Target, a macro domain-containing protein from Iapetusvirus: MAIIRKLKNQNIWDTDKECIMITVNCVGAMGAGIAKDCRDNYPELYEKYRKWCRAGMFKIGMLYSERMSDGKIILLFPTKVDWKAPSKMEWVEQGLIKLRDTYDQRGLFDIAMTMPGCGNGWLKHWEVYPMIQRILGPTDLEIDVHHPYEVDGE

Starting design, a 90-residue minibinder: QKFFYYDYDKLSEEQLKEFRIDLLEALQHSADNATNPEYKKVFKFMIEEVKEEDLKQLPSLAWFTFDYLEIHGLDTKDFKDLFNYFFFDQ

Predicted starting complex, target first:
């Protein structure tokens, strides 16, 4: 069974988890949110992602993970077809099912993530978080899920 | 059957060079014989990435291509068999 924790008011980039999941679109733009942080921190990974998207190779339902020179694993998780449009629950579900079925073969063990599709994708975290628990619950993953916005005002 | 247990750091430079050549030949043969254009596209994608990438990234690239084939409703067995040959019994 997975160990899933919901974290509030914590910067995902300070995580002690080995893997950071980055939600992305399929057109090759990392212009906002956690994706922009990824572009700034890992420009060579960004260039590969952009090349693949522009070639039509990186789509909803696919994953890509890579161990970076600083020791972190970055997991790219598409949640939007285009950055201009909202995400869909079925696209997040599709990616989570792929992760559930392949995490061990991809060498993933512990993951820090945002609630996929809930920032710029406009999905509701009270619907996405139970889906994460349902789909990833049967795995052996250790997951920190960061709340999409500050709570408690502190 | 986990690609990520193979450690390329244990291969000599000459072994890595031979591995890359053999893999590229197998990928090119597969691309030449593929009749479905989506399979051809995947083999051509892998040929270009294998030429330029650190070989340590190959398992991640392989899983990327398996995902691509699966979302297009295409069988992955032959492609997985090719990568299992190169990654598990070396």
């Amino acid at each position: 069974m997975a160990i899933i924790r919901k974290l509030k008011n914590q910067n995902i980039w300070d995580t002690d988890k080995e893997c950071i999941m980055i939600t992305v679109n399929c057109v090759g733009a990392m212009g906002a949110g956690i994706a922009k942080d990824c572009r700034d921190n890992y420009p060579e990974l960004y260039e590969k992602y952009r090349k693949w998207c522009r070639a039509g190779m990186f789509k909803i339902g696919m994953l890509y993970s890579e161990r970076m020179s600083d020791g972190k694993i970055i997991l790219l998780f598409p949640t939007k077809v285009d950055w201009k449009a909202p995400s869909k629950m079925e696209w997040v579900e599709q990616g989570l099912i792929k992760l559930r079925d392949t995490y061990d073969q991809r060498g993933l063990f512990d993951i820090a993530m945002t609630m996929p599709g809930c920032g710029n994708g406009w999905l509701k975290h009270w619907e996405v978080y139970p889906m994460i628990q349902r789909i990833l619950g049967p795995t052996d993953l250790e997951i920190d899920v960061h709340h999409p916005y500050e709570v408690d005002g502190e | 059957q986990k690609f990520f247990y193979y450690d390329y750091d244990k291969l000599s430079e000459e072994q890595l060079k031979e591995f890359r050549i053999d893999l590229l030949e197998a990928l090119q043969h597969s691309a030449d014989n593929a009749t479905n254009p989506e399979y051809k596209k995947v083999f051509k994608f892998m040929i270009e990435e294998v030429k330029e990438e650190d070989l340590k990234q190959l398992p991640s690239l392989a899983w990327f291509t398996f995902d691509y084939l699966e979302i297009h409703g295409l069988d992955t067995k032959d492609f997985k068999d090719l990568f299992n040959y190169f990654f598990f019994d070396q």

The site includes a hydrophobic patch formed by target W52, M57, F58, M62 and Y64, along with charged groups such as target K48, K51, E66, K98 and R106. The starting binder meets it mainly through helices 3 and 4. Nothing here is measured in a laboratory: both the structures and the outcomes are computed predictions.

Each trial makes substitutions in the current lead, the best design up to that point, and is compared with it. Residues belong to the binder unless marked as the target's.

## Trial 1: L61M and F64Y

L61M with F64Y is strongly disfavored by the calculation. In helix 4, M61 keeps target W52 and adds target Y64. The new tyrosine hydrogen-bonds to the backbone of target M57 instead of packing against that residue. E49 and S60 also lose packing, suggesting that the added contacts disturb the surrounding fit.

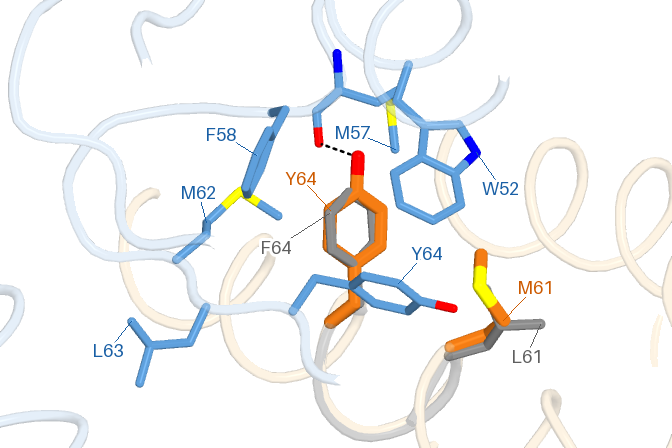
F64Y and L61M beside target W52, M57 and Y64, with old side chains gray, new ones orange and target residues blue. In every panel, a dashed line is a polar contact in that particular model; the discussion ignores those that don't recur across predictions.

## Trial 2: F3Y and L61M

The F3Y and L61M variant scores below the current lead, still the starting design. Loop position 3 makes no lasting target contact in either form. M61 again reaches target Y64, while E49 loses its hydrogen bond and packing with target W52. Methionine may unsettle the arrangement around that tryptophan.

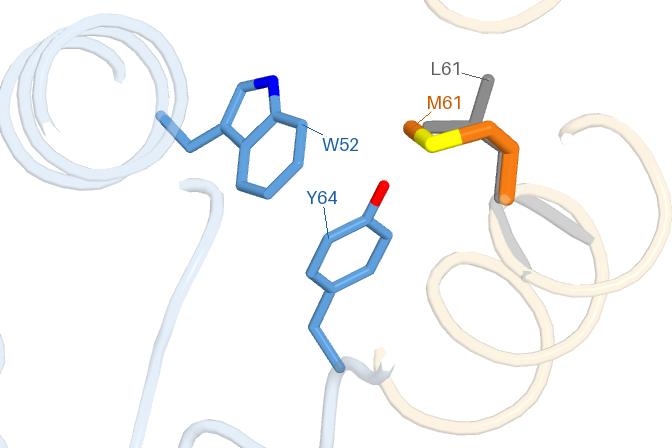
L61M with target W52 and Y64.

## Trial 3: Q57K and E70K

With Q57K and E70K, the binder is predicted to bind more weakly. On helix 4, K57 gains a salt bridge to target E66 but sits near the positive target K48. K70 gives up the glutamate's salt bridge to target K98. Both target lysines plausibly make positive charge costly here.

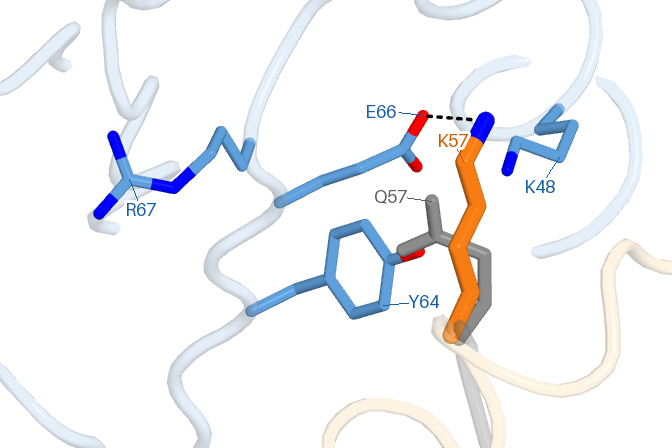
Q57K among target K48, Y64, E66 and R67.

## Trial 4: K2R and L61A

K2R plus L61A scores far below the current lead. In the N-terminal loop, R2 keeps the salt bridge to target D104, hydrogen-bonds to its backbone and reaches target F109. The short A61 loses target W52, and E49 disengages from target K51 and W52. These losses appear to outweigh the loop's gains.

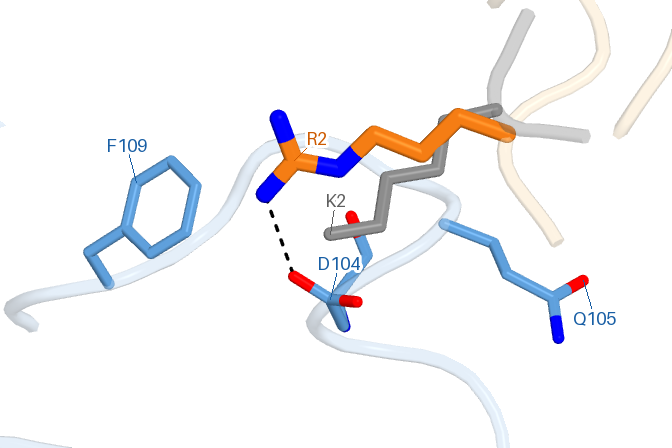
K2R near target D104, Q105 and F109.

## Trial 5: F45W and F64V

The calculation disfavors F45W with F64V. In helix 3, W45 contacts target W52 and M57 just as phenylalanine does. V64 retains target W52 and Y64 but loses target M57, F58 and M62, so valine is probably too small to span the patch.

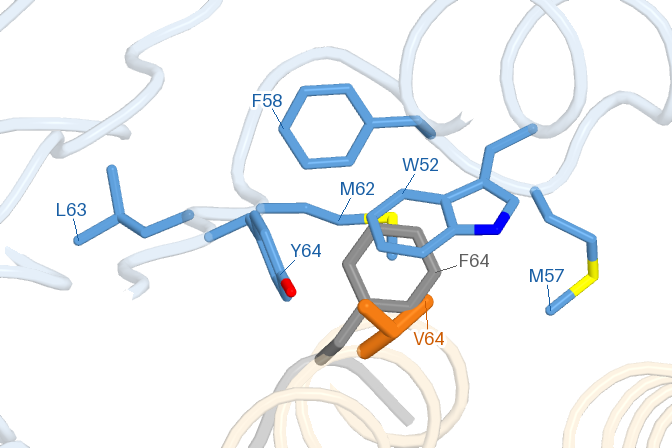
F64V facing target W52, M57, F58, M62 and Y64.

## Trial 6: E49W and Q57M

A design carrying E49W and Q57M is predicted to bind much more weakly. In helix 3, W49 rests against target W52 and Y64 but lacks the glutamate's salt bridge to target K51 and hydrogen bond to target W52. L61 and F64 also lose packing, perhaps crowded by the large ring. M57, like glutamine, lies against target E66.

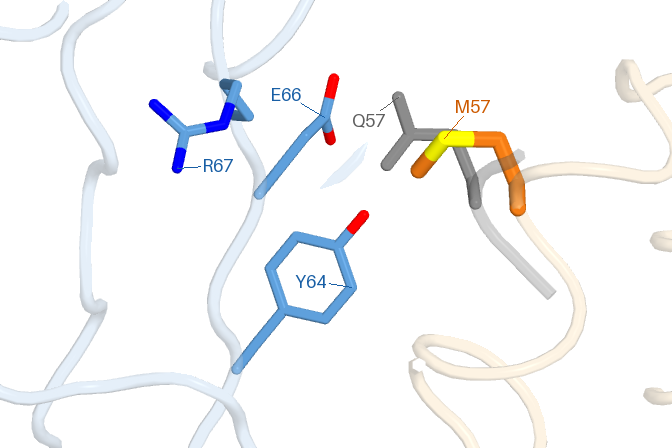
Q57M beside target Y64, E66 and R67.

## Trial 7: E49I and Q57M

E49I with Q57M scores below the current lead. I49 only grazes target W52, and the binder's M57 contacts target K48 in place of target E66. A hydrocarbon side chain cannot reproduce the polar bonds of E49, which may account for the decline.

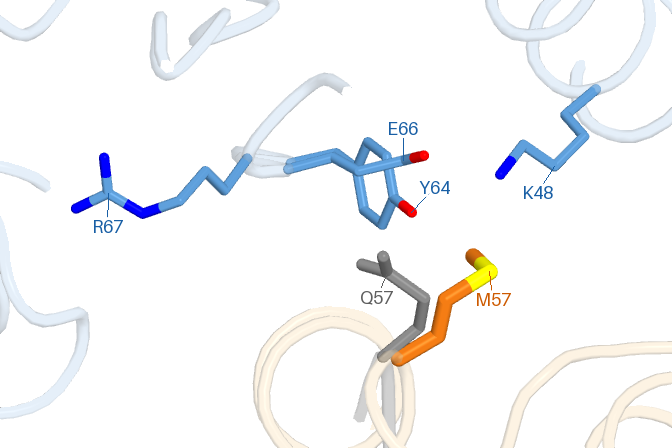
Q57M with target K48, Y64, E66 and R67.

## Trial 8: D67E and I71V

Together, D67E and I71V are disfavored by the calculation. In helix 4, the longer E67 keeps its bonds to target R106 and the target L63 backbone but loses the salt bridge to target K98. The shorter V71 no longer reaches target K59. Contacts also rearrange elsewhere, suggesting that length matters even when chemistry is conserved.

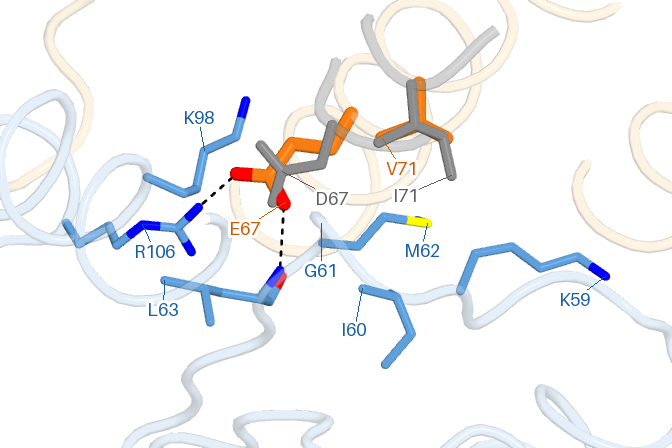
D67E and I71V near target K59, M62, L63, K98 and R106.

## Trial 9: F4N and F64L

The binder with F4N and F64L is predicted to bind more weakly. Neither residue at loop position 4 holds a stable target contact. L64 covers most of the hydrophobic patch but misses target M57. That gap may contribute, although an indirect effect of F4N cannot be excluded.

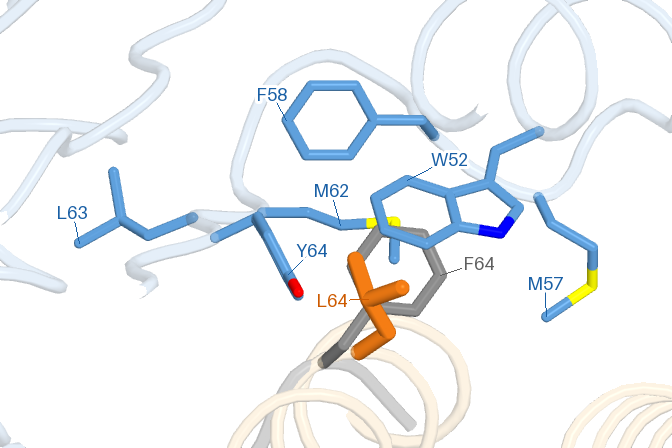
F64L facing target W52, M57, F58, M62 and Y64.

## Trial 10: F45I and E49K

F45I combined with E49K scores below the current lead, which remains the starting design. I45 keeps target M57 but loses target W52. K49 forfeits the glutamate's bonds to target K51 and W52 and approaches target K48, where repulsion is likely. The binder also shifts on the target.

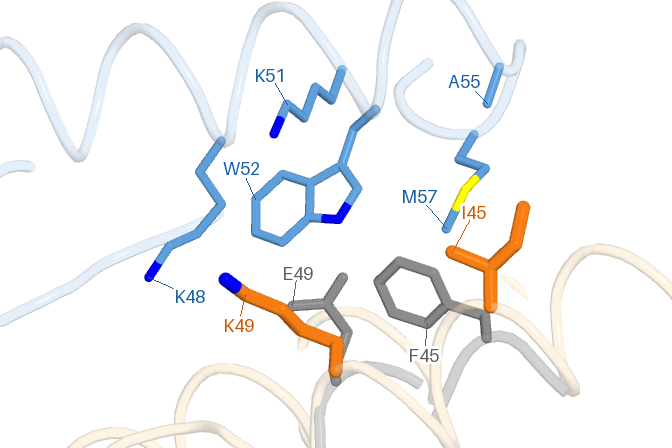
F45I and E49K beside target K48, K51, W52 and M57.

## Trial 11: E53Q and Q57H

E53Q with Q57H is strongly favored by the calculation, and both substitutions are carried forward. Loop residue Q53 replaces a salt bridge to target K48 with a hydrogen bond and packing. H57 stays against target E66 and adds a hydrogen bond to it.

The binder repositions: F45 leaves target M57 for target K51 and A55, and V42 replaces K41 against target M57. The gain may come from this new seating as well as the new bonds, and neither substitution can be credited alone.

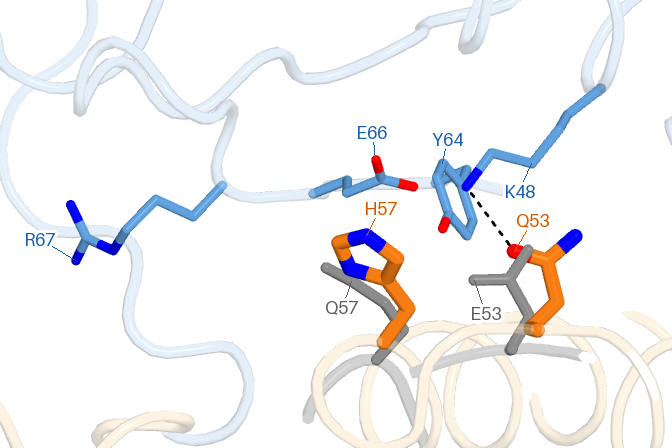
Q57H and E53Q among target K48, Y64, E66 and R67.

## Trial 12: Y8F and W63M

Y8F plus W63M scores below the new lead. Position 8, in helix 1, only brushes the target in either form. In helix 4, M63 keeps target Q105 and R106 but loses target T102, while F88 parts from target Q105. The broad tryptophan ring probably covers this target helix better.

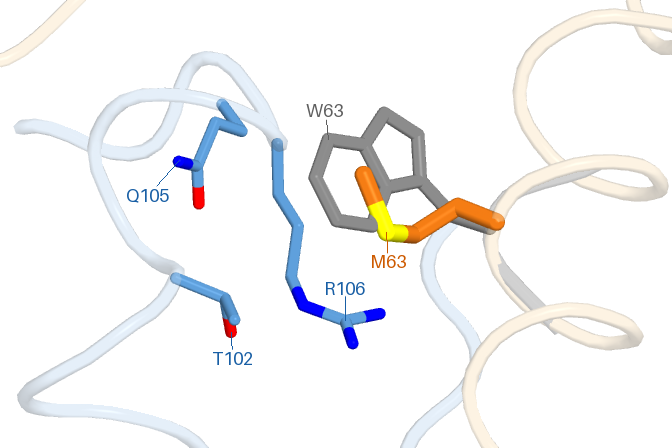
W63M beside target T102, Q105 and R106.

## Trial 13: F45A and M46Q

With F45A and M46Q, the design is predicted to bind far more weakly. Alanine removes the ring's contacts with target K51, W52 and A55. Q46 stays on target M57 and adds a hydrogen bond to target W52, but E49 loses that tryptophan and E52 loses its salt bridge to target K51. Helix 3 appears less well anchored.

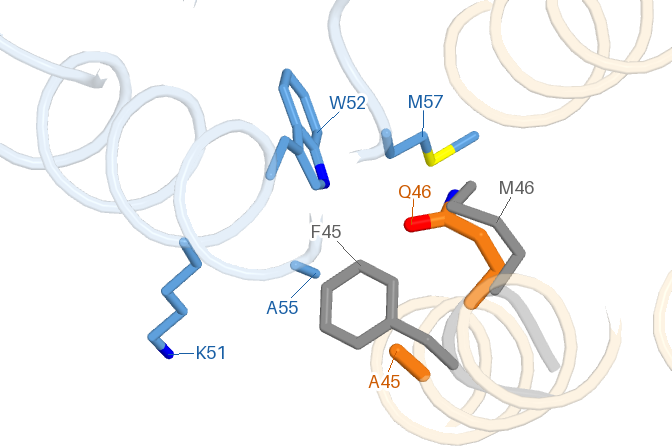
F45A and M46Q with target K51, W52, A55 and M57.

## Trial 14: H57V and Y68H

The calculation disfavors H57V with Y68H. V57 still touches target E66 but cannot hydrogen-bond to it. In helix 4, H68 preserves the tyrosine's packing against target M57 and M62 and adds a hydrogen bond to the target M57 backbone. Either the lost bond or a more polar ring beside these methionines could be responsible.

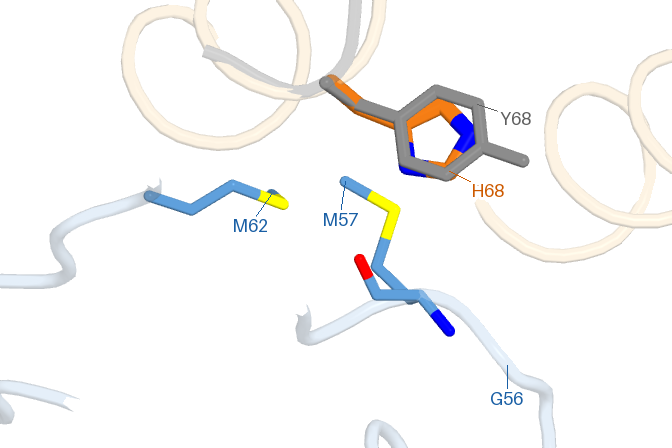
Y68H near target G56, M57 and M62.

## Trial 15: Y5F and M46I

The Y5F and M46I variant scores far below the current lead. Position 5, in helix 1, has only glancing contact before and after, and I46 retains target M57. These local contacts do not explain the drop. Elsewhere, L61, W63 and F88 lose packing against target W52, R106 and Q105, respectively.

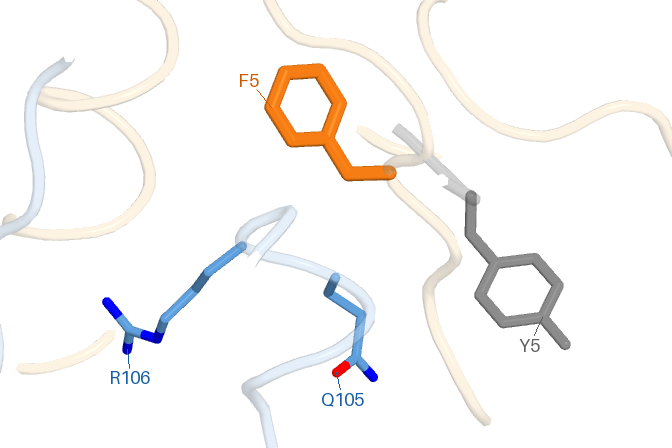
Y5F near target Q105 and R106, with the old binder laid onto the new pose.

## Trial 16: F64I and F88L

F64I together with F88L is strongly disfavored by the calculation. I64 touches the same hydrophobic residues as phenylalanine, whereas L88, in helix 5, loses target Q105. That loss or isoleucine's branching near the backbone may matter, but the contacts leave the size of the effect unexplained.

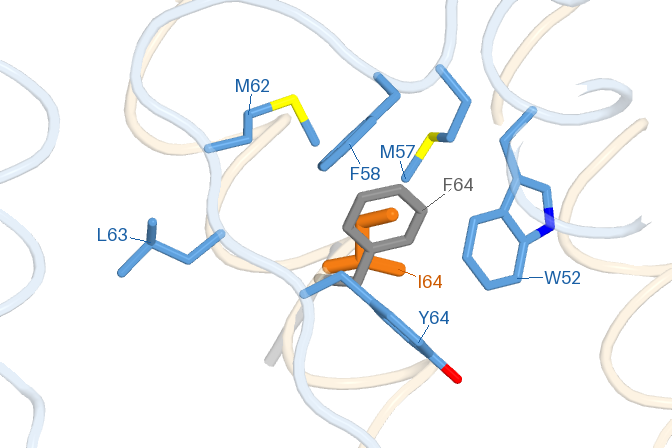
F64I facing target W52, M57, F58, M62 and Y64.

## Trial 17: S60Q and F64L

The design with S60Q and F64L is predicted to bind more tightly and becomes the current lead. In helix 4, Q60 stays against target Y64 and hydrogen-bonds to the side chain of target S65, where serine bonds to its backbone. L64 keeps all the phenylalanine's partners. H72 gains target K59, while H57 loses its hydrogen bond to target E66.

Unlike in trial 9, leucine reaches target M57. Its value may therefore depend on the accompanying substitutions and on how the binder sits.

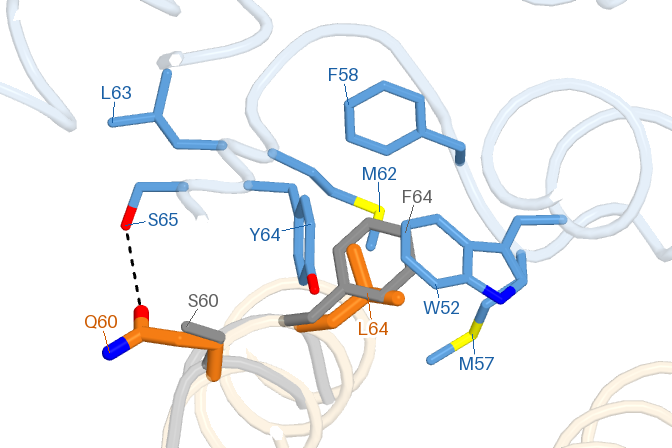
F64L and S60Q with target W52, M57, F58, M62, Y64 and S65.

## Trial 18: D9Q and L61V

D9Q with L61V scores far below the current lead. In helix 1, neutral Q9 loses the salt bridge to target R67. V61 falls short of target W52, as alanine does. K2 also loses target F109, and Y5 its hydrogen bonds to target S65, suggesting a looser fit of both the N-terminal region and helix 4.

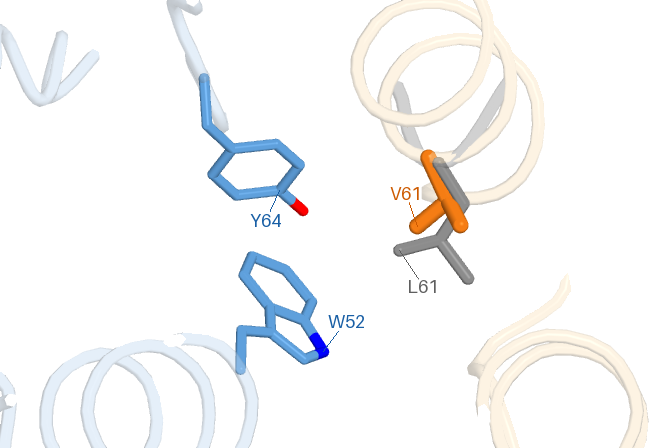
L61V beside target W52 and Y64.

## The final design

The best design comes from trial 17. It carries E53Q, Q57H, S60Q and F64L, scores far above the starting design, and has a confidently predicted interface.

Final sequence: QKFFYYDYDKLSEEQLKEFRIDLLEALQHSADNATNPEYKKVFKFMIEEVKEQDLKHLPQLAWLTFDYLEIHGLDTKDFKDLFNYFFFDQ

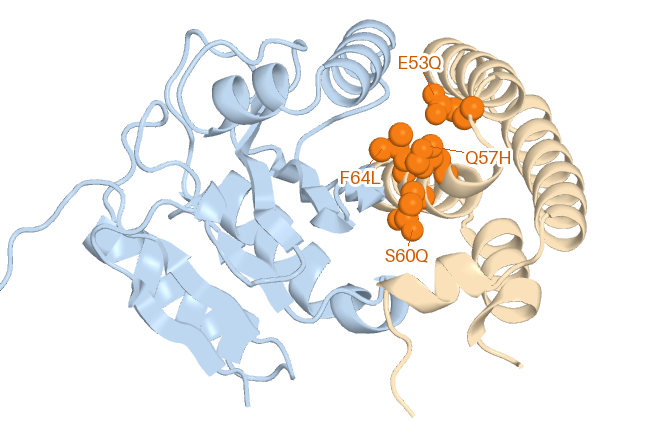
The whole final complex, with the target pale blue, the binder pale orange and the side chains changed by E53Q, Q57H, S60Q and F64L as orange spheres.

## What the target wants from a binder

The predictions favor a hydrophobic face on helix 4: leucine at 61 against target W52, leucine or phenylalanine at 64 across the patch, and Y68 and I71 over target M62. Aromatic rings flank it, with F45 on target K51, W52 and A55, and W63 on target T102, Q105 and R106. In the final model, Y5 also packs and hydrogen-bonds around target S65 and G107.

Around this core, the predictions favor acids facing the target's basic residues: D9 with target R67, E49 and E52 with target K51, D67 with target K98 and R106, and E70 with target K98. Polar side chains suit the rest of the edge, with Q53 at target K48, H57 at target E66 and Q60 at target S65.

The calculation disfavors designs with lysine at 49, 57 or 70, hydrophobic replacements for E49, smaller residues at 45 or 61, methionine at 61, or valine, isoleucine or tyrosine at 64. Because every trial changes two residues, these preferences at single positions remain inferences.